Designing a minibinder for the chaperone SecB

An exposed strand edge needs hydrogen-bond partners for its backbone, while the helical surface beside it mixes nonpolar side chains with charged ones. A binder has to suit both at this site on SecB, a bacterial chaperone that keeps proteins unfolded for export. All structures and binding effects here are computed, not measured, and may be mistaken.

Target sequence: MAKKEDQANGVEGEVTSQGDAPEFGMMVHKQYIKDFSFENPNSPETLGGGQTQPKMEANINMQAISLDKEKNLYEVVMHVNVTSQRESKVLFHVELQYGLVASVQGAVPEEHHHPLLLIEGPKMAFPFVRQILANTIQAGGYPPLLLNPVNFEELYKKQYLSQQQEQAAGNA

Starting binder, 66 residues: MSLNLPYLIKFYKDENGNLIIVISFPQAIDEDIREGAREYARMAIKYAGAKKVYILDKDGVEELSQ

Co-folded model of the target and the binder:
């Protein structure tokens, strides 16, 4: 009875003893590479290193596509582009579209689906995206690079909430 | 084993209104997946106001908090 199952039940019981807090969640059904490319255009010369540290640029954005409105089922796609350069010479380009099929769980108003999916979905996906990119860069002959942590709330605000705030200000 | 590992993430409020997150995997997870969930949990605690994150799999429970 004091096994791992009992500890898990203890956690669930402790959290659910809040009783009055609404429970909601997201079920992630599938995760997959939707599209992926790696380019090593100046190899093998660039594999030898150089005197200066490479400069990295990463661009990330997210979108959601409804798959089934009645089931609250969506495809969330995280688009990532990474370019590495040294002294204006490209070391590598990598592009990744990483997909999630997810459904909103619980009695969540439809207006809250978008921020839940486009903030929490990418947060959960990001560690896997980091590993895919690091593995690919290493296979390309370069030191594996882990992307720095990303503030997905801030990205969501920049991409979507600024427009919503402008629209709300116009309506108010 | 495939990278397609289903999971459920739930959001709760405790008695004091703190955000508690529970991530449930239906099977035992390997260290790469576990470290991925830990990265999520650390970010949720640091930037999203989570007080605690629980990571549950068939082998047990891991708690991260700050």
């Amino acid at each position: 009875m004091a096994k791992k199952e009992d500890q898990a039940n203890g956690v669930e019981g402790e959290v659910t003893s809040q009783g009055d807090a609404p429970e909601f969640g997201m079920m992630v059904h599938k995760q997959y590479i939707k599209d992926f490319s790696f380019e090593n255009p100046n190899s093998p010369e660039t594999l030898g290193g150089g005197q200066t540290q490479p400069k990295m640029e990463a661009n990330i954005n997210m979108q959601a596509i409804s798959l089934d409105k009645e089931k609250n089922l969506y495809e969330v796609v995280m688009h990532v582009n990474v370019t590495s350069q040294r002294e204006s010479k490209v070391l590598f380009h990598v592009e990744l579209q990483y997909g999630l099929v997810a459904s909103v769980q619980g009695a969540v108003p439809e207006e809250h689906h978008h921020p839940l999916l486009l903030i929490e979905g990418p947060k959960m996906a990001f560690p896997f995206v980091r590993q895919i990119l690091a593995n690919t860069i290493q296979a390309g002959g370069y030191p594996p690079l882990l992307l720095n942590p990303v503030n997905f709330e801030e990205l969501y605000k920049k991409q979507y909430l600024s427009q919503q705030q402008e629209q709300a200000a116009g309506n108010a | 084993m495939s990278l397609n590992l289903p999971y459920l993430i739930k959001f709760y409020k405790d008695e004091n209104g703190n955000l508690i997150i529970v991530i449930s995997f239906p099977q035992a997870i390997d260290e790469d997946i576990r470290e991925g969930a830990r990265e999520y949990a650390r970010m949720a605690i640091k930037y999203a106001g989570a007080k605690k994150v629980y990571i549950l799999d068939k082998d047990g429970v891991e708690e991260l908090s700050q």

In the starting model, binder residues Tyr7, Ile9 and Phe11 pair backbone to backbone with SecB's Val28, Met26 and Phe24, and the binder's helix presents Glu39, Tyr40 and Met43. Each trial is compared with the parent sequence, the best design up to that point. Residues belong to the binder unless marked as SecB's.

1. What is the expected effect of glycine in place of Met1? It is expected to diminish binding. Met1 lies in a loop with no lasting hold on SecB, and the variant cannot be placed reliably, so contacts do not explain the loss. The parent sequence stays.

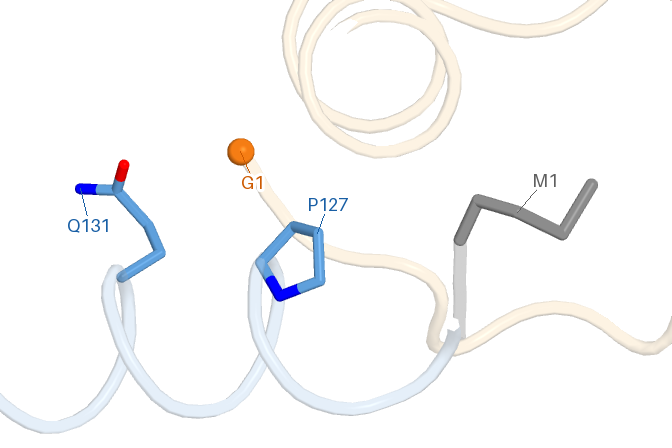
Glycine in place of Met1 is overlaid on the parent's pose with SecB's Pro127 and Gln131, with the old side chain gray, the new residue orange and target residues blue. Here and below, any dashes link polar atoms that lie close in one sampled model; the text goes by what most predictions agree on, which may be fewer bonds.

2. How do glycine in place of Tyr7, phenylalanine in place of Ile9 and valine in place of Lys10 change affinity? They are predicted to lower it greatly, and are dropped. On the parent's first strand, Tyr7 rests against SecB's Val28 and Met124 and hydrogen-bonds to its Gln31. Ile9 meets SecB's Met26, while Lys10 hardly engages. Losing the ring may hollow out the interface, though no substitution is tested alone.

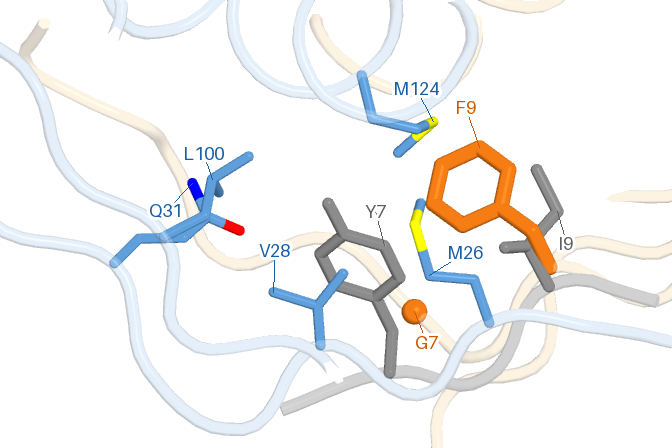
Glycine in place of Tyr7 and phenylalanine in place of Ile9 are overlaid with SecB's Met26, Val28 and Met124.

3. What happens to predicted affinity with asparagine in place of Leu5, tyrosine in place of Leu8 and leucine in place of Ile20? It falls, and the parent sequence stands. Of the original residues, only Leu8 has a substantial contact, from the first strand to SecB's Met27. A bulkier ring may fit there less well, but the other substitutions could contribute.

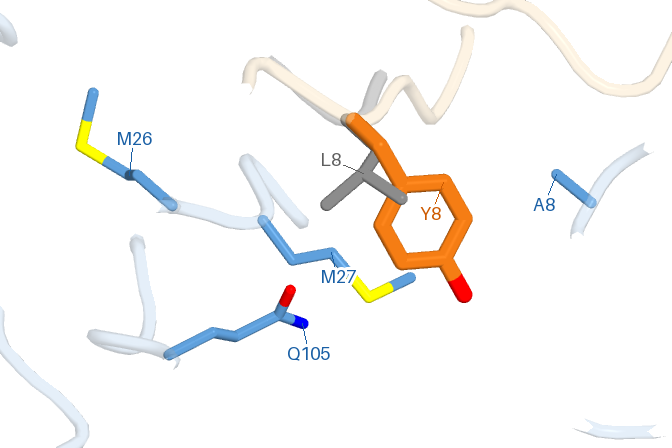
Tyrosine in place of Leu8 appears with SecB's Met26, Met27 and Gln105.

4. Is binding enhanced by aspartate in place of Tyr40? No, predicted binding is sharply diminished, so tyrosine stays. From the helix, Tyr40 lies against SecB's Lys123 and Met124 and hydrogen-bonds to its Glu120. A short carboxylate probably cannot cover that surface and may repel the glutamate.

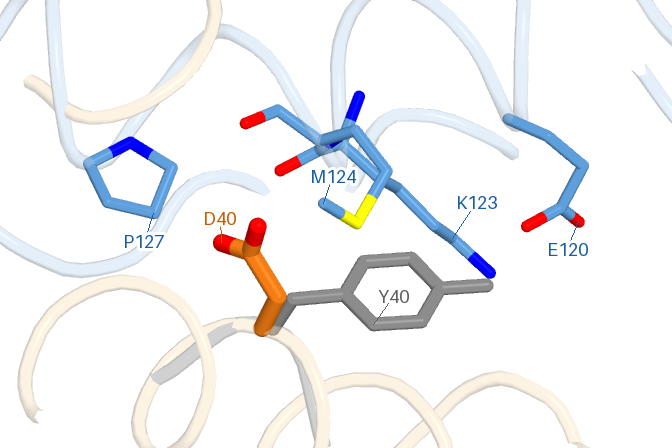
Aspartate in place of Tyr40 is overlaid with SecB's Glu120, Lys123 and Met124.

5. Is glutamate in place of Asp59 tolerated without loss of affinity? Yes, computed affinity is about unchanged. Asp59, in a loop, grazes SecB's Lys4, whereas Glu59 makes a backbone hydrogen bond with it. Met1 and Glu15 also reach SecB's Ile132 and Gln18, respectively. These added contacts bring no clear benefit, and the parent sequence is retained.

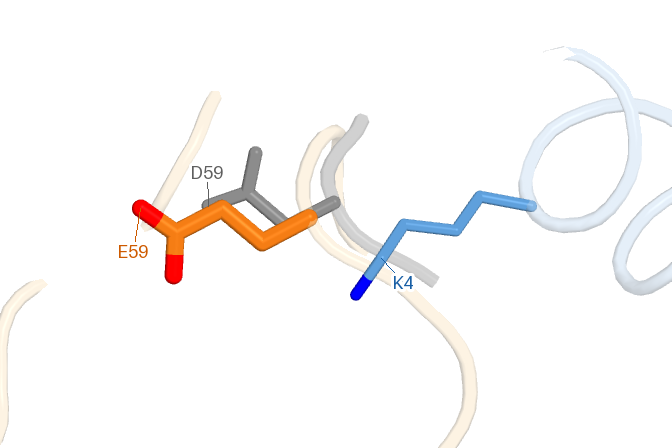
Glutamate in place of Asp59 appears with SecB's Lys4.

6. What should we expect from phenylalanine in place of Tyr7, proline in place of Asp14 and tyrosine in place of Gly36? Binding is expected to weaken greatly, and none is kept. Phenylalanine lacks the hydroxyl that bonds to SecB's Gln31. Asp14 has no steady partner, but proline could distort its strand. Gly36, in the helix, just reaches SecB's Pro127, where a large ring might clash. The trial cannot separate these possibilities.

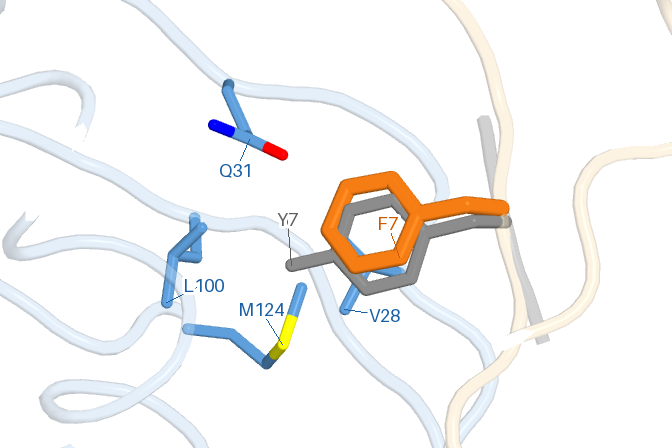
Phenylalanine in place of Tyr7 is overlaid with SecB's Val28, Gln31 and Met124.

7. How does tryptophan in place of Tyr54 change affinity? It lowers modelled affinity steeply and is discarded. Tyr54, on the third strand, sits against SecB's Val11 and Val15. Tryptophan is also aromatic, so its larger ring or missing hydroxyl may be the difficulty, but there is no dependable model of this complex to check.

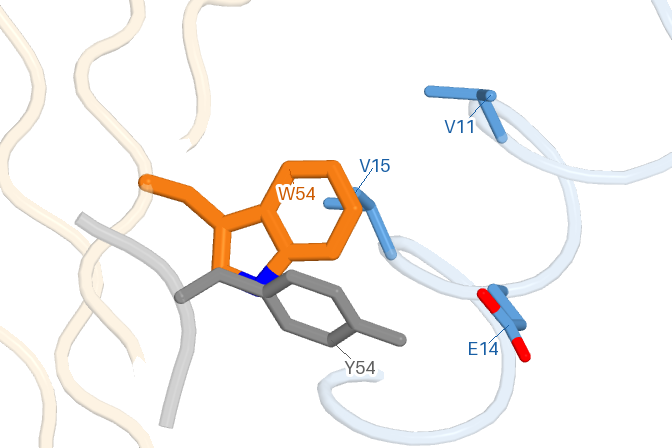
Tryptophan in place of Tyr54 appears with SecB's Val11, Glu14 and Val15.

8. How does predicted affinity respond to alanine in place of Tyr40? It falls a long way, and tyrosine again stays. Alanine adds no charge, but offers neither a ring for SecB's Lys123 and Met124 nor a hydroxyl for its Glu120. This suggests that losing tyrosine could also account for the aspartate result, even without repulsion.

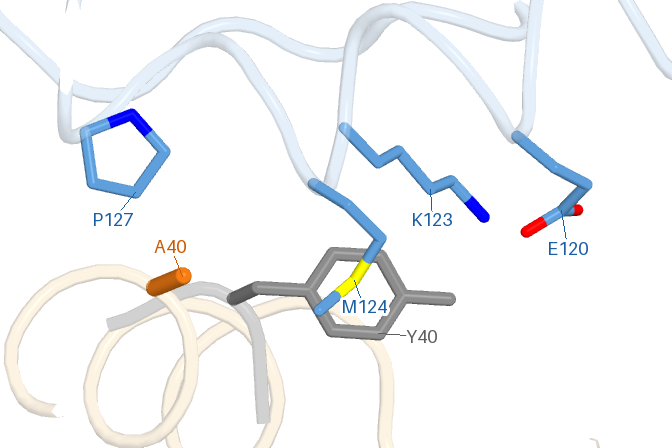
Alanine in place of Tyr40 appears with SecB's Glu120, Lys123 and Met124.

9. Is binding enhanced by glycine in place of Met1, phenylalanine in place of Tyr7 and valine in place of Ala37? Yes, predicted binding is greatly enhanced, and this becomes the parent sequence. Position 1 still has no steady contact. Phe7 loses the hydrogen bond to SecB's Gln31 but keeps the backbone pairing and the packing against SecB's Val28 and Met124. In the helix, Val37 reaches that same methionine, which Ala37 did not. Elsewhere, Pro26, Leu56 and Asp57 gain contacts with SecB's Met1, Gln7 and Lys4, respectively. Fuller burial of SecB's Met124 is a plausible explanation, especially as Gly1 alone was unfavorable, but the gain belongs to the combination.

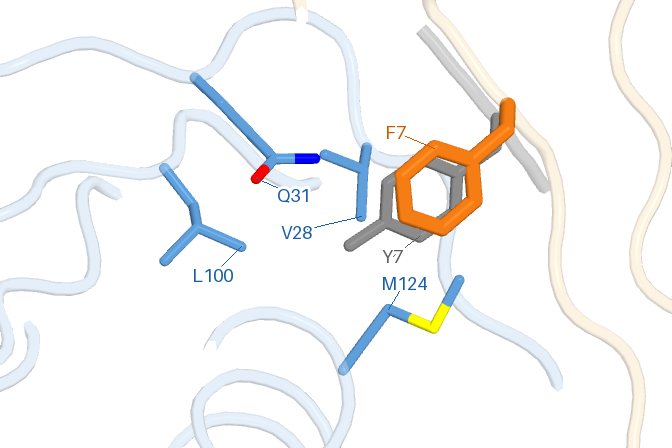
Phenylalanine in place of Tyr7 appears with SecB's Val28, Gln31, Leu100 and Met124.

10. Are glutamine in place of Phe7, tryptophan in place of Leu56 and phenylalanine in place of Lys58 tolerated? No, much predicted affinity is lost, and the parent sequence stands. Glutamine puts a polar amide where Phe7 covers nonpolar side chains. Leu56, on the third strand, fits against SecB's Lys4, Gln7 and Ala8, which tryptophan might crowd. Lys58, in a loop, only brushes that lysine. Each substitution's share is unknown.

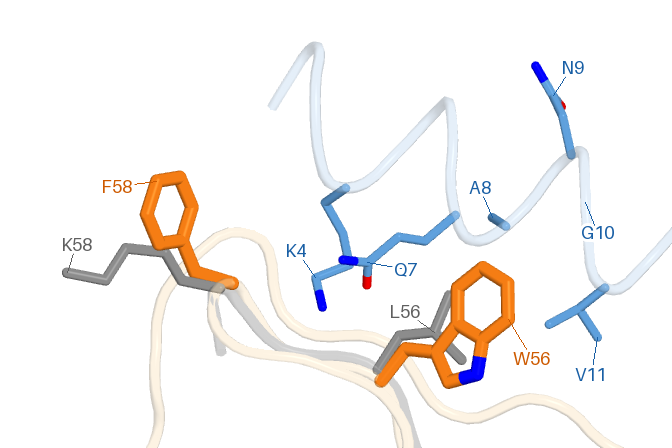
Tryptophan in place of Leu56 and phenylalanine in place of Lys58 are overlaid with SecB's Lys4, Gln7 and Ala8.

11. What is the expected effect of aspartate in place of Phe7, arginine in place of Gly36 and glutamate in place of Tyr40? They are expected to diminish binding severely, and are dropped. Two rings that flank SecB's Met124 become acids, and a long cation replaces a glycine that skims SecB's Pro127 and Phe128. Lost packing, buried charge and crowding could each matter.

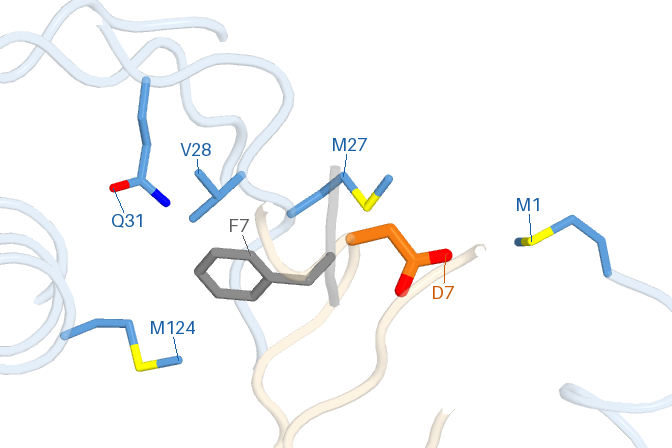
Aspartate in place of Phe7 is overlaid with SecB's Val28, Gln31 and Met124.

12. How does asparagine in place of Phe7 change affinity? It is predicted to lower it greatly, so phenylalanine remains. Here position 7 is tested alone. Asparagine could in principle make the same backbone hydrogen bond, so the loss suggests that the ring's packing against SecB's Val28 and Met124 is needed too.

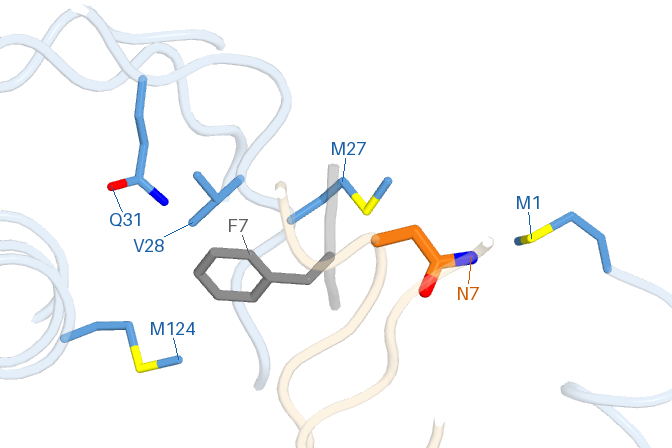
Asparagine in place of Phe7 is overlaid with SecB's Val28, Gln31 and Met124.

13. What happens to predicted affinity with leucine in place of Asp14? It falls sharply, and aspartate is kept. Asp14, at the end of the first strand, has only a glancing contact with SecB's Val15, too little to explain the result. It may instead help shape the binder's adjoining turn.

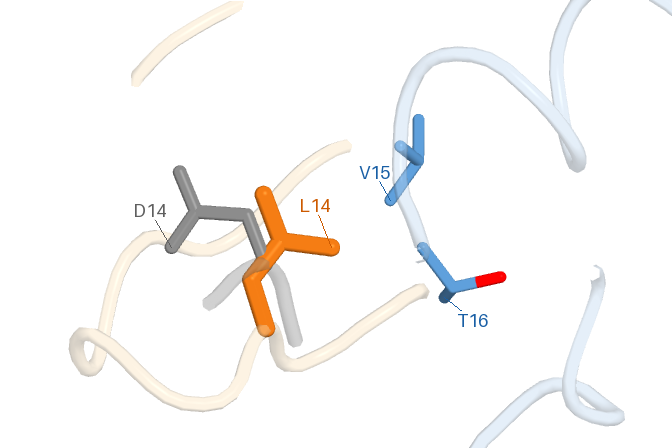
Leucine in place of Asp14 is overlaid with SecB's Val15 and Thr16.

14. Is binding enhanced by glutamate in place of Asp14, methionine in place of Glu15 and leucine in place of Val61? No, computed binding is much diminished, and the parent sequence stays. Asp14 and the loop residue Glu15 scarcely meet the target, while Val61, on the fourth strand, leans on SecB's Gln7. The cause is unresolved, although every variant so far that replaces Asp14 fares poorly.

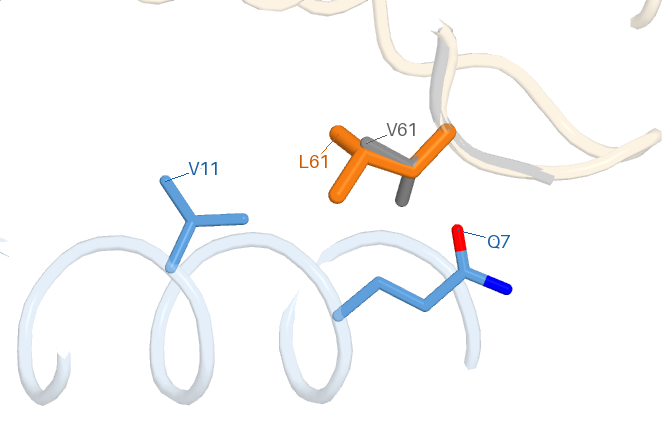
Leucine in place of Val61 is overlaid with SecB's Gln7 and Val11.

15. Is glutamate in place of Leu3 tolerated without loss of affinity? No, the predicted loss is large, so leucine stays. Although it lies in a loop, Leu3 nestles against SecB's Gln31 and Phe128. A carboxylate is costly to remove from water and probably suits that aromatic neighbor poorly.

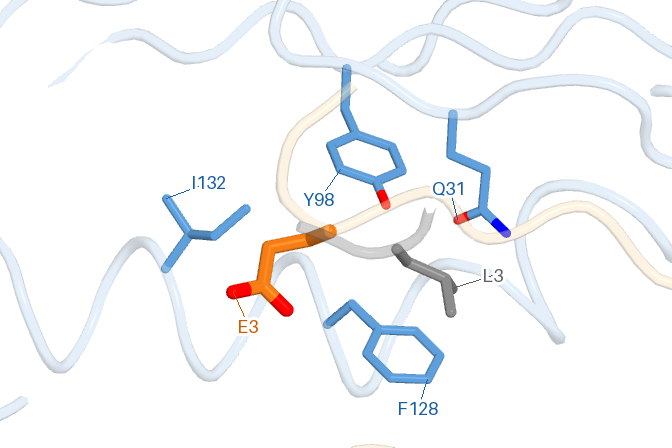
Glutamate in place of Leu3 is overlaid with SecB's Gln31, Tyr98, Phe128 and Ile132.

16. What should we expect from serine in place of Ala44? It is expected to enhance binding greatly, and is carried forward. Ala44, in the helix, has no steady target contact, whereas serine hydrogen-bonds to SecB's Lys123 while adding little bulk. The strand's contacts shift too: Ile9 trades packing against SecB's Met26 for its Met124, and Phe11 gains SecB's Gly25 and Leu116. Pro6 and Lys10 lose their contacts with SecB's His29 and Pro22, respectively. Both the new bond and the repacking may contribute.

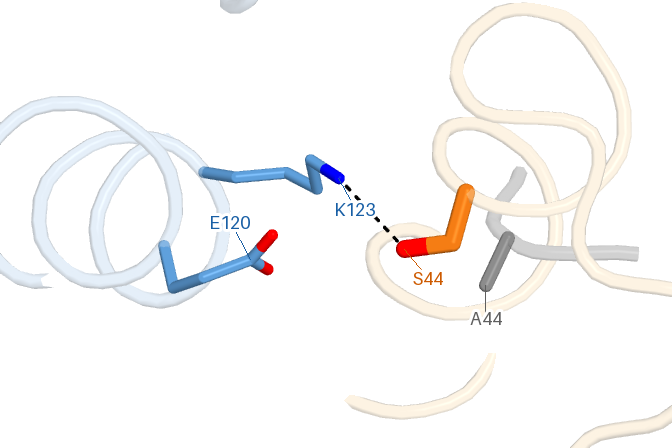
Serine in place of Ala44 appears with SecB's Glu120 and Lys123.

The best design overall comes from trial 16. It carries Gly1, Phe7, Val37 and Ser44, is predicted to bind far better than the start, and has a confidently modelled interface.

Final sequence: GSLNLPFLIKFYKDENGNLIIVISFPQAIDEDIREGVREYARMSIKYAGAKKVYILDKDGVEELSQ

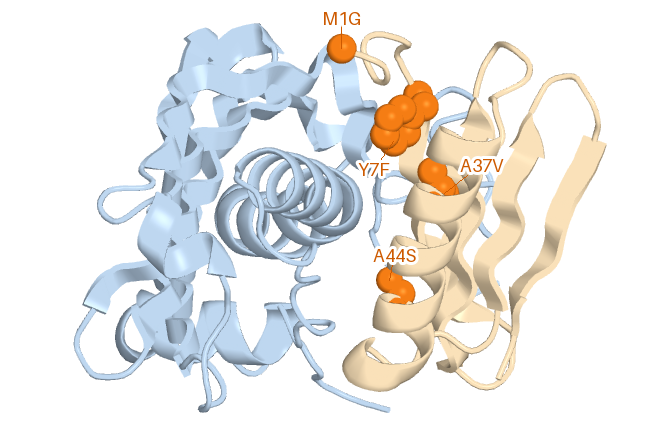
The whole final complex shows SecB in pale blue and the binder in pale orange, with side chains that differ from the start as orange spheres.

What does SecB want from a binder? The predictions favor a strand that pairs through positions 7, 9 and 11 with SecB's Val28, Met26 and Phe24 and bears large nonpolar side chains. Phe7, Ile9, Ile23 and Tyr40 gather around SecB's Met124, with the clearest evidence for aromatic rings at 7 and 40. Leucine suits position 3, beside SecB's Phe128, while valine at 37 is supported only in combination.

Along the helix, the predictions favor hydroxyl groups that meet the target's charges: Tyr40 for SecB's Glu120 and the small Ser44 for its Lys123. Glu39 forms a salt bridge with SecB's Arg130, and Met43 covers a patch including its Phe126, Pro127 and Phe152, though neither binder position is tested.

The predictions argue against small polar or acidic replacements at the packing positions 3, 7 and 40, against trimming Tyr40 to alanine, and against tryptophan at 54. They also favor keeping Asp14, even though it hardly touches the target.